Target, a DUF6572 domain-containing protein from Gammaproteobacteria: MSIEQIEVIDAIGIDKETNEVVLTISDHLPWDDEHMFLLQDKLNTYLEFIESEQLNDVYPEALNRSVRINITCAYELSEFAFEFVQNVKNLGVNLTYDVLKS

Starting nanobody (VHH), numbered sequentially along the chain: EVQLVESGGGLVQPGGSLRLSCAASGVTSSNNAMGWFRQAPGKGREFVATHMILSKGSRTNYADSVKGRFTISRDNAGNSVYLQMNSLRAEDTAVYYCLFSSLDYSRDERGYNYWGQGTQVTVSS

This is the structural model for those sequences.
């Protein structure tokens, strides 16, 4: 499952260190304009999933936990991607990313 | 260009209430956020609350310091945002800035943040 499958939640788990539910976007693509459209659409799917009752239905352990979205990236973020992620975080969304080591 | 008109600030006693309003014009994005940040004297601008409109619904976010006391809402057209502030405390004293942020990306634009000029909220006995 990956960012190209816009309507899919790629992974759900618990971060044992923070006690958060983490919804992971699996992002294997190099950064370009088409990738930015995919990221925007993928995030919309994740945010709707969190705001609907779907998360609690699919993953009952999410009840009463904070939720974080994490983007696991194969490539370092471009300037545009970084700016977009920072803007979303600044709006109060619990969003993180990491870049996989080769 | 998005333009923002804020209102509703003022002087209020601790425990009182105020309602802030912000009207946006020139909005061209369908996915966007509106919300409030505040800046107390000598401090940085801090997040208060946002209301995001997304293709499949909407989402509200609150700073921990205001949860349960402040309520953000948006009119049906989505061009105005409101902040109902209840149980006000001295630490809520700040200039409150309205934010509009586009969440739509296209080849011809980036996400944009637009700020109002600010409205003073003073909580003092």
């Amino acid at each position: 499952m990956s960012i190209e499958q816009i309507e899919v939640i790629d992974a759900i788990g618990i971060d044992k260190e923070t006690n958060e539910v983490v919804l992971t976007i699996s992002d294997h693509l190099p950064w370009d304009d088409e990738h930015m459209f995919l990221l925007q659409d993928k995030l919309n799917t994740y945010l709707e999933f969190i705001e609907s009752e779907q998360l609690n239905d699919v993953y009952p352990e999410a009840l009463n936990r904070s939720v974080r979205i994490n983007i696991t990236c194969a490539y370092e973020l471009s300037e545009f991607a970084f700016e977009f992620v920072q803007n979303v975080k600044n709006l109060g969304v619990n969003l993180t990313y990491d870049v996989l080591k080769s | 260009e998005v333009q923002l008109v804020e209102s509703g600030g003022g002087l209020v006693q601790p425990g009182g209430s105020l309602r802030l309003s912000c009207a946006a014009s020139g909005v061209t994005s369908s996915n966007n956020a509106m919300g409030w940040f505040r800046q107390a004297p000598g401090k940085g601008r801090e997040f208060v609350a946002t209301h995001m409109i997304l293709s499949k619904g909407s989402r509200t976010n609150y700073a921990d310091s205001v949860k349960g006391r402040f309520t953000i809402s948006r009119d049906n057209a989505g061009n105005s945002v409101y902040l109902q502030m209840n149980s006000l405390r001295a630490e809520d004293t700040a200039v409150y800035y309205c934010l509009f942020s586009s969440l739509d990306y296209s080849r011809d634009e980036r996400g944009y943040n637009y700020w109002g000029q600010g409205t003073q909220v003073t909580v003092s006995s």

All structures and effects below came from computational prediction, and nothing was measured in the lab.

## Mutant 1: L103P

L103P in CDR3 was expected to reduce affinity. The leucine had only grazed target residues Q40, F84, N87 and L91, yet the mutant could not be placed reliably on the target. Proline restricts the backbone and may have distorted the loop. The starting design remained the parent.

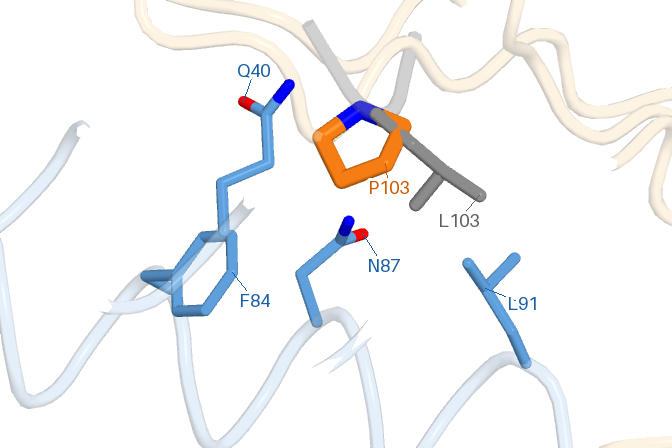
L103P near target Q40, F84, N87 and L91, with the old side chain gray, the new one orange and target residues blue. Each close-up shows one of several predicted models, with close polar atoms joined by dashes; the description keeps to bonds found in a majority of the models.

## Mutant 2: T50F

T50F in CDR2 gave a poorer predicted binder and was dropped. The threonine had rested against target L91 and hydrogen-bonded to its backbone. Phenylalanine has no hydroxyl for that bond and needs much more room, which may explain why no convincing complex emerged.

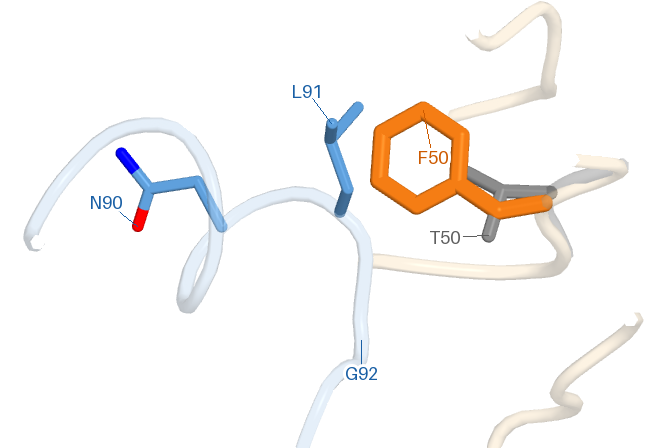
T50F laid onto the parent's pose, beside target N90, L91 and G92.

## Mutant 3: T50M

T50M was also expected to reduce affinity. The binding mode was again uncertain, even with a flexible side chain replacing the threonine at target L91. Both substitutions added bulk and removed the hydroxyl, so either could have been the cause. T50 was retained.

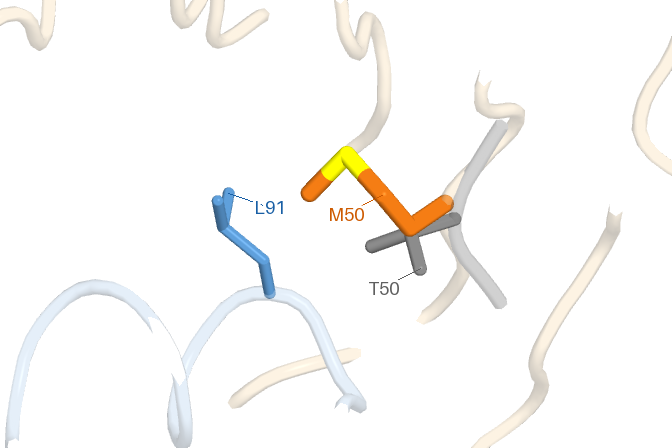
T50M beside target L91.

## Mutant 4: R107N

R107N in CDR3 left predicted affinity about the same. The arginine's salt bridge to target D33 gave way to a faint contact from the shorter, neutral asparagine. That charge pair apparently contributed little, as is common where water competes for the charges. The parent was unchanged.

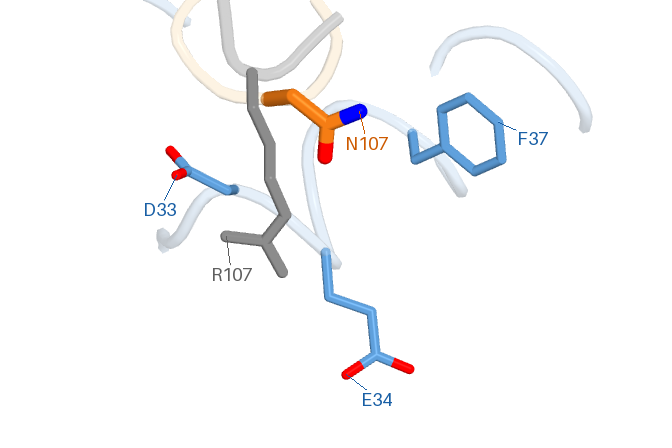
R107N near target D33, E34 and F37.

## Mutant 5: R59Y

R59Y in CDR2 was expected to enhance affinity and became the new parent. The arginine had packed against target L47 and E51 and formed a salt bridge with E51. Tyrosine gave up the salt bridge but kept the packing. A flat, largely nonpolar ring probably suited the helix surface around L47 better than a flexible, charged chain.

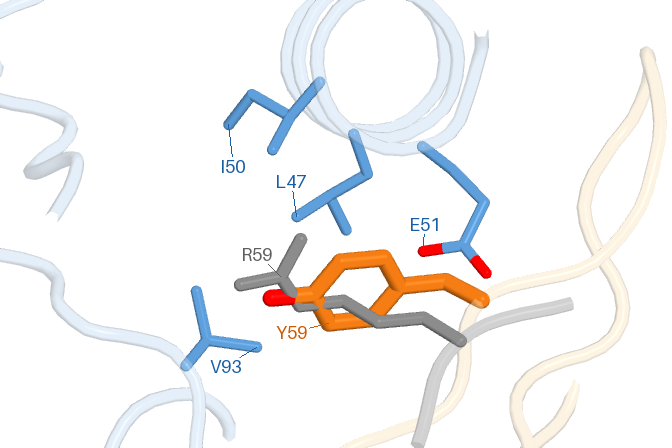
R59Y among target L47, I50, E51 and V93.

## Mutant 6: L54V

With L54V in CDR2, the nanobody was a much poorer predicted binder. The leucine had lain against target N44 and L47, whereas the valine mutant had no dependable pose. Valine is also hydrophobic, but it is shorter and branches next to the backbone, so it may have failed to reach the helix. The mutation was discarded.

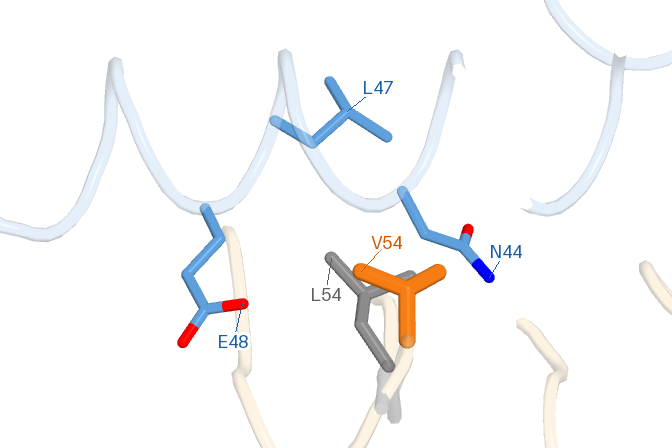
L54V facing target N44, L47 and E48.

## Mutant 7: L54A

L54A was expected to reduce affinity sharply, and its position on the target was similarly unresolved. Alanine removed most of the side chain that had met target N44 and L47. Together with the valine result, this suggested that leucine's reach mattered, and L54 stayed.

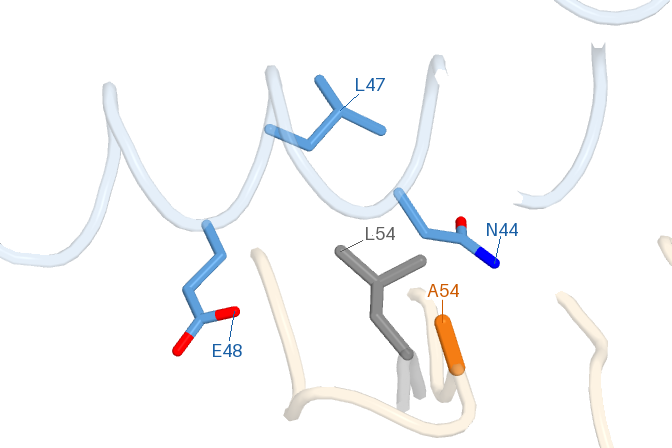
L54A facing target N44, L47 and E48.

## Mutant 8: S101V

Predicted affinity hardly moved with S101V in CDR3. The serine had hydrogen-bonded to target N87 and touched L91, while valine simply packed against both. Elsewhere, binder M52 and L103 gained packing on target L91, and binder Y105 on E83, but binder S106 lost target F37. The added packing may have offset the missing hydrogen bond. The mutation was not adopted.

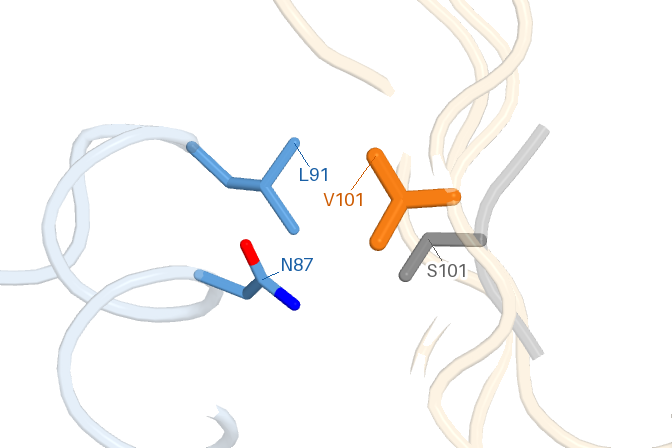
S101V beside target N87 and L91.

## Mutant 9: Y105L

Y105L in CDR3 produced a far poorer predicted binder and was set aside. The tyrosine had packed against target Q40, F80 and F84, with its backbone hydrogen-bonded to Q40. No trustworthy complex was obtained with leucine. Hydrophobicity alone seemed insufficient beside these phenylalanines, where a flat ring may fit better.

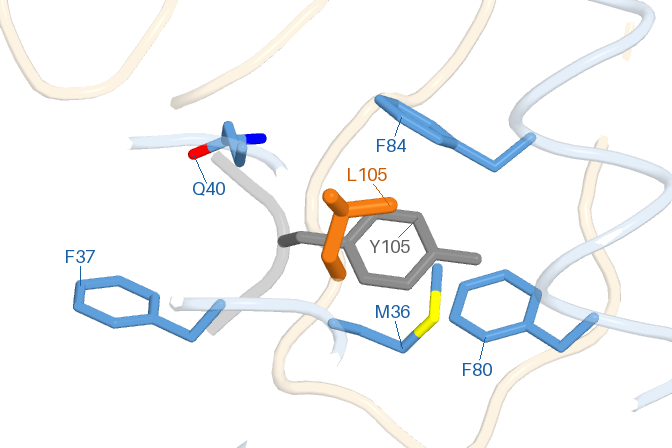
Y105L near target M36, F37, Q40, F80 and F84.

## Mutant 10: Y105H

Y105H was expected to have little effect on affinity. Histidine kept the contact with target F80 and picked up M36, while losing the tyrosine's contacts with Q40 and F84. Binder S106 also left target F37. A smaller aromatic ring thus appeared able to stand in, but without any advantage, so the parent kept Y105.

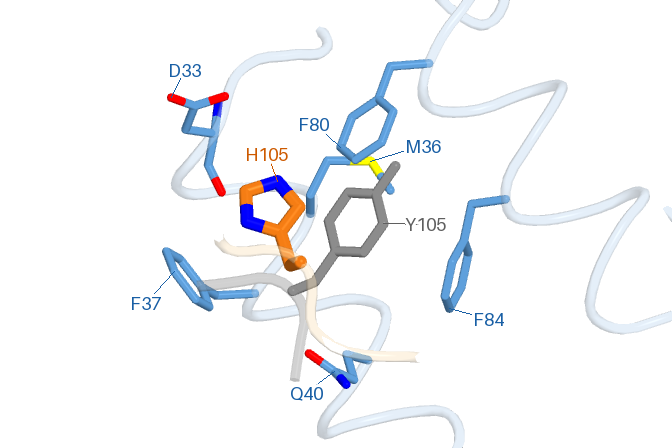
Y105H near target D33, M36, F37, Q40, F80 and F84.

## Mutant 11: K56G

K56G in CDR2 was expected to enhance affinity greatly and was carried forward alongside R59Y. The lysine had formed a salt bridge with target E7 and packed against E48. Glycine made no lasting contact, but the interface rearranged around it. Binder N31 and S55 gained hydrogen bonds to target Q40 and D41, respectively, and binder L54 moved from N44 to Q40. Binder Y105 lost its backbone bond to Q40 and its packing on F80.

The benefit was probably indirect: removing the side chain, or adding glycine's backbone freedom, may have let CDR2 settle against the target helix.

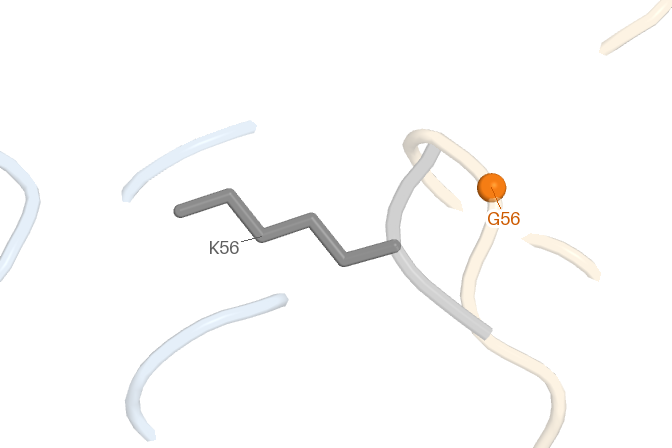
K56G with the old binder laid onto the new pose, where no target residue is close enough to be drawn.

## Mutant 12: Y105W

Y105W made a poorer predicted binder and was not kept. In the new parent, the tyrosine packed against target E83 and F84 and hydrogen-bonded to N87. Tryptophan packed against F80, E83, F84 and N87 and made a backbone bond to Q40. However, the hydrogen bond to N87 disappeared, as did the salt bridge from binder R110 to target E79. The larger ring may have disturbed the surrounding fit despite its wider contact.

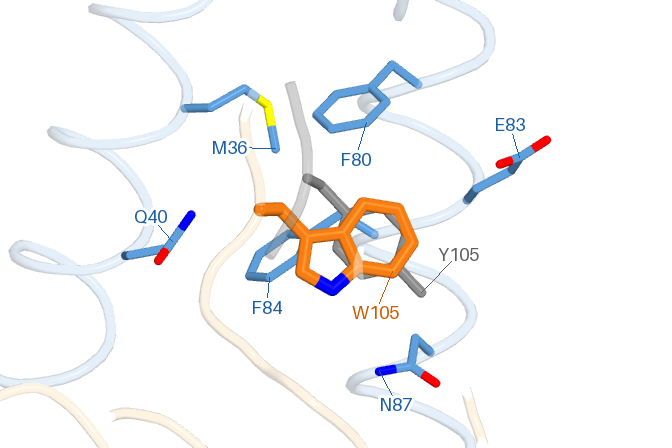
Y105W among target M36, Q40, F80, E83, F84 and N87.

## Mutant 13: S55H

S55H in CDR2 was about as good a predicted binder as the parent. The serine had hydrogen-bonded to target D41 and touched N44. Histidine hydrogen-bonded to Q40 and D41 and packed against them and F37. Binder Y105 gained packing on target N87, while binder N31 lost its bond to Q40. The changes seemed to cancel, and S55 was retained.

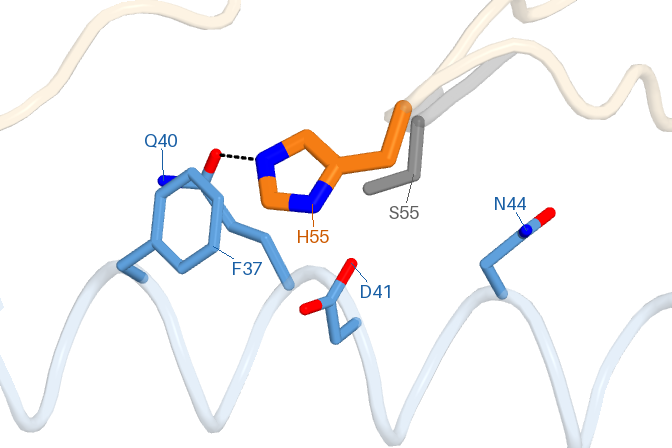
S55H beside target F37, Q40, D41 and N44.

## Mutant 14: S102T

S102T in CDR3 was expected to enhance affinity and joined R59Y and K56G in the parent. Serine and threonine alike only brushed target N87, so the contacts did not explain the gain. The added methyl group might have steadied the loop.

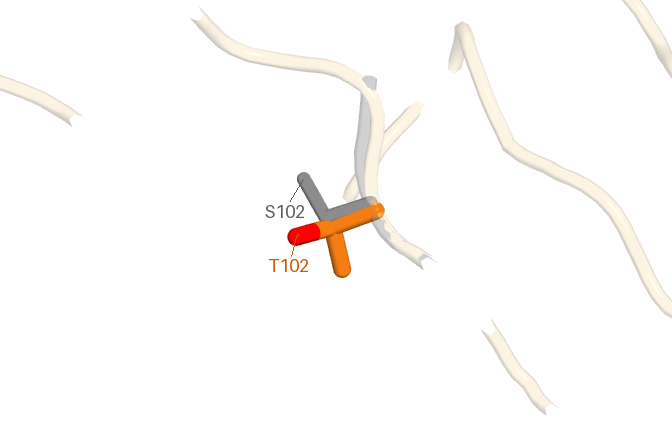
S102T, with no target residue close enough to be drawn.

## Mutant 15: A33F

A large drop in affinity was predicted for A33F in CDR1. The alanine had packed against target L91, and the mutant lacked a credible binding pose. The ring probably did not fit where binder T50 and S101 also gathered around L91. A33 stayed.

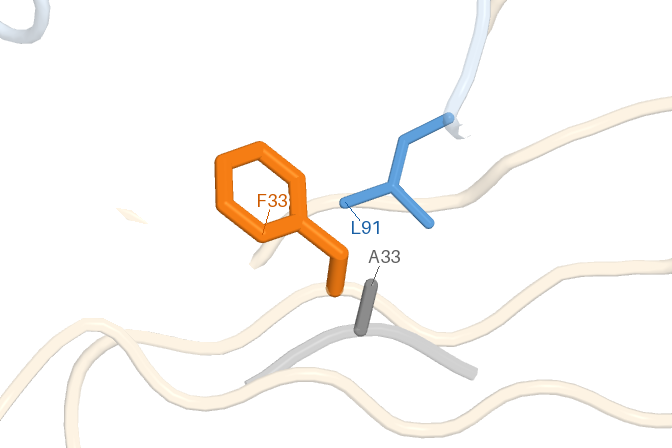
A33F beside target L91.

## Mutant 16: S55I

S55I gave a much poorer predicted binder and was discarded. In this parent, the serine hydrogen-bonded to target D41 and the backbone of Q40, and packed against N44. Isoleucine merely packed against D41. Since the larger histidine had been tolerated, the likely problem was placing a branched, nonpolar group against an acid that had lost its hydrogen-bond partner.

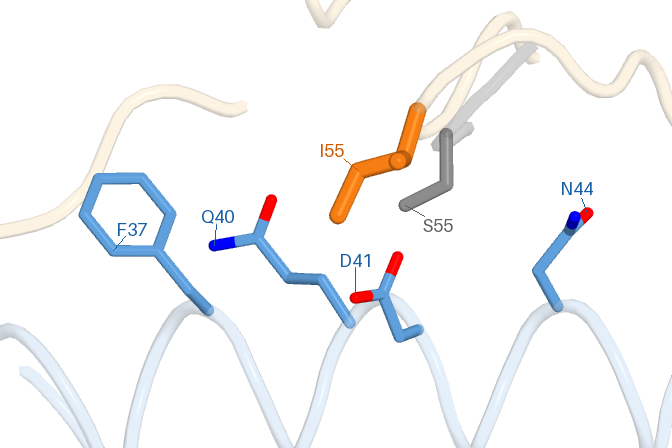
S55I beside target F37, Q40, D41 and N44.

## Mutant 17: Y105R

Y105R was expected to reduce affinity substantially and was dropped. The tyrosine's packing on target E83 and F84 and its bond to N87 gave way to glancing contacts with D33, F37, Q40 and F80. Binder L103 gained packing on target L91, but binder R107 lost a backbone bond to D33. Despite the nearby acids, a positive charge did not appear to substitute for the ring.

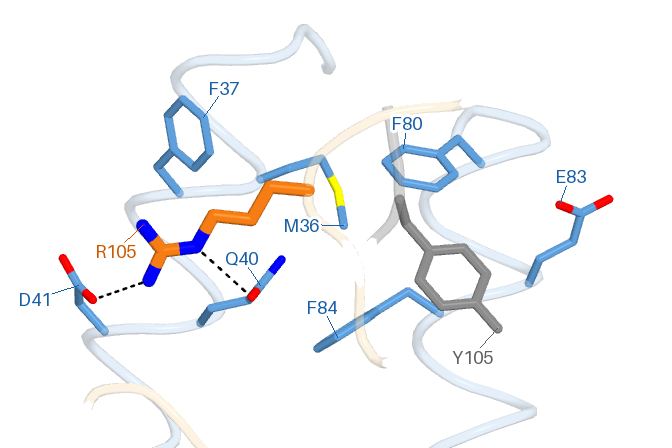
Y105R near target M36, F37, Q40, D41, F80, E83 and F84.

## Mutant 18: Y59F

Y59F in CDR2 brought no clear change in expected affinity. Phenylalanine kept the tyrosine's packing on target N44, L47, E48 and E51 but lost its hydrogen bonding to N44, which instead gained a bond from the backbone of binder L54. This suggested that the ring mattered more than the hydroxyl. Y59 remained in the parent.

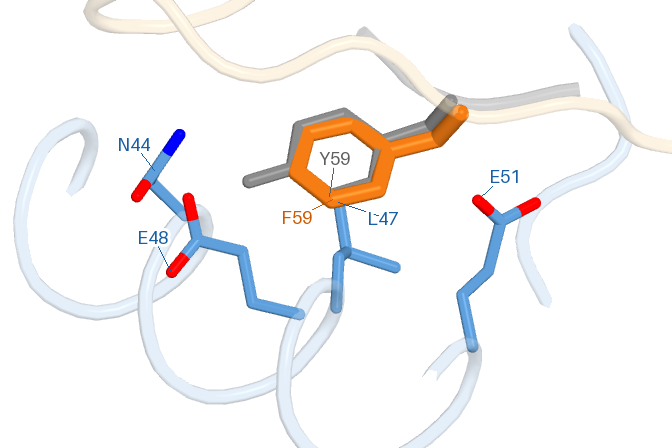
Y59F against target N44, L47, E48 and E51.

## Final design

The best design combined R59Y, K56G and S102T. It was a far better predicted binder than the starting nanobody, and its interface was modelled with confidence.

Final sequence: EVQLVESGGGLVQPGGSLRLSCAASGVTSSNNAMGWFRQAPGKGREFVATHMILSGGSYTNYADSVKGRFTISRDNAGNSVYLQMNSLRAEDTAVYYCLFSTLDYSRDERGYNYWGQGTQVTVSS

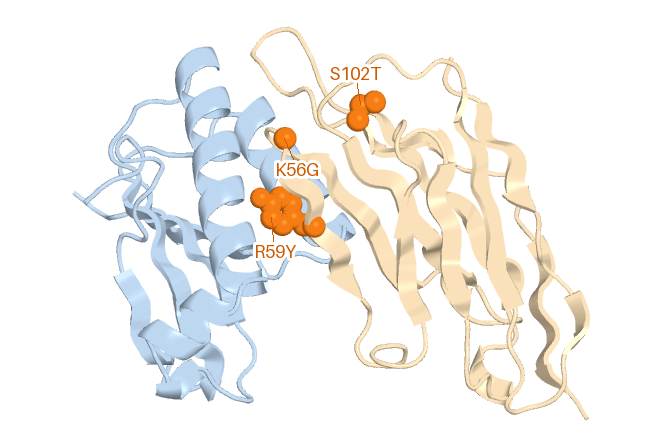
The final complex, with the target pale blue, the binder pale orange and side chains that differ from the start as orange spheres.

## What the predictions favored

Around target L91, the predictions favored small side chains: alanine at binder position 33, threonine at 50, and serine or valine at 101. Bulk at 33 or 50 was disfavored. Binder F47 and N61 also contacted the target's L91–G92 stretch but were not tested.

Along the target helix from Q40 to E51, they favored an aromatic ring at binder position 59, leucine over shorter residues at 54, and a hydrogen-bonding side chain at 55 facing D41. Glycine at 56 gave the largest predicted gain, apparently by letting its neighbors engage the helix.

Near target F80, E83, F84 and N87, binder position 105 did best with a moderately sized aromatic ring. Histidine matched tyrosine in an earlier parent, while tryptophan and especially leucine and arginine fared worse. Nearby in CDR3, threonine was preferred to serine at 102, and proline was disfavored at 103.

Although the target is acidic, the salt bridges from binder positions 56, 59 and 107 were all dispensable. The one from binder R110 to target E79 and E83 was never tested directly. Overall, the predictions favored close packing and well-placed hydrogen bonds over added bulk or positive charge.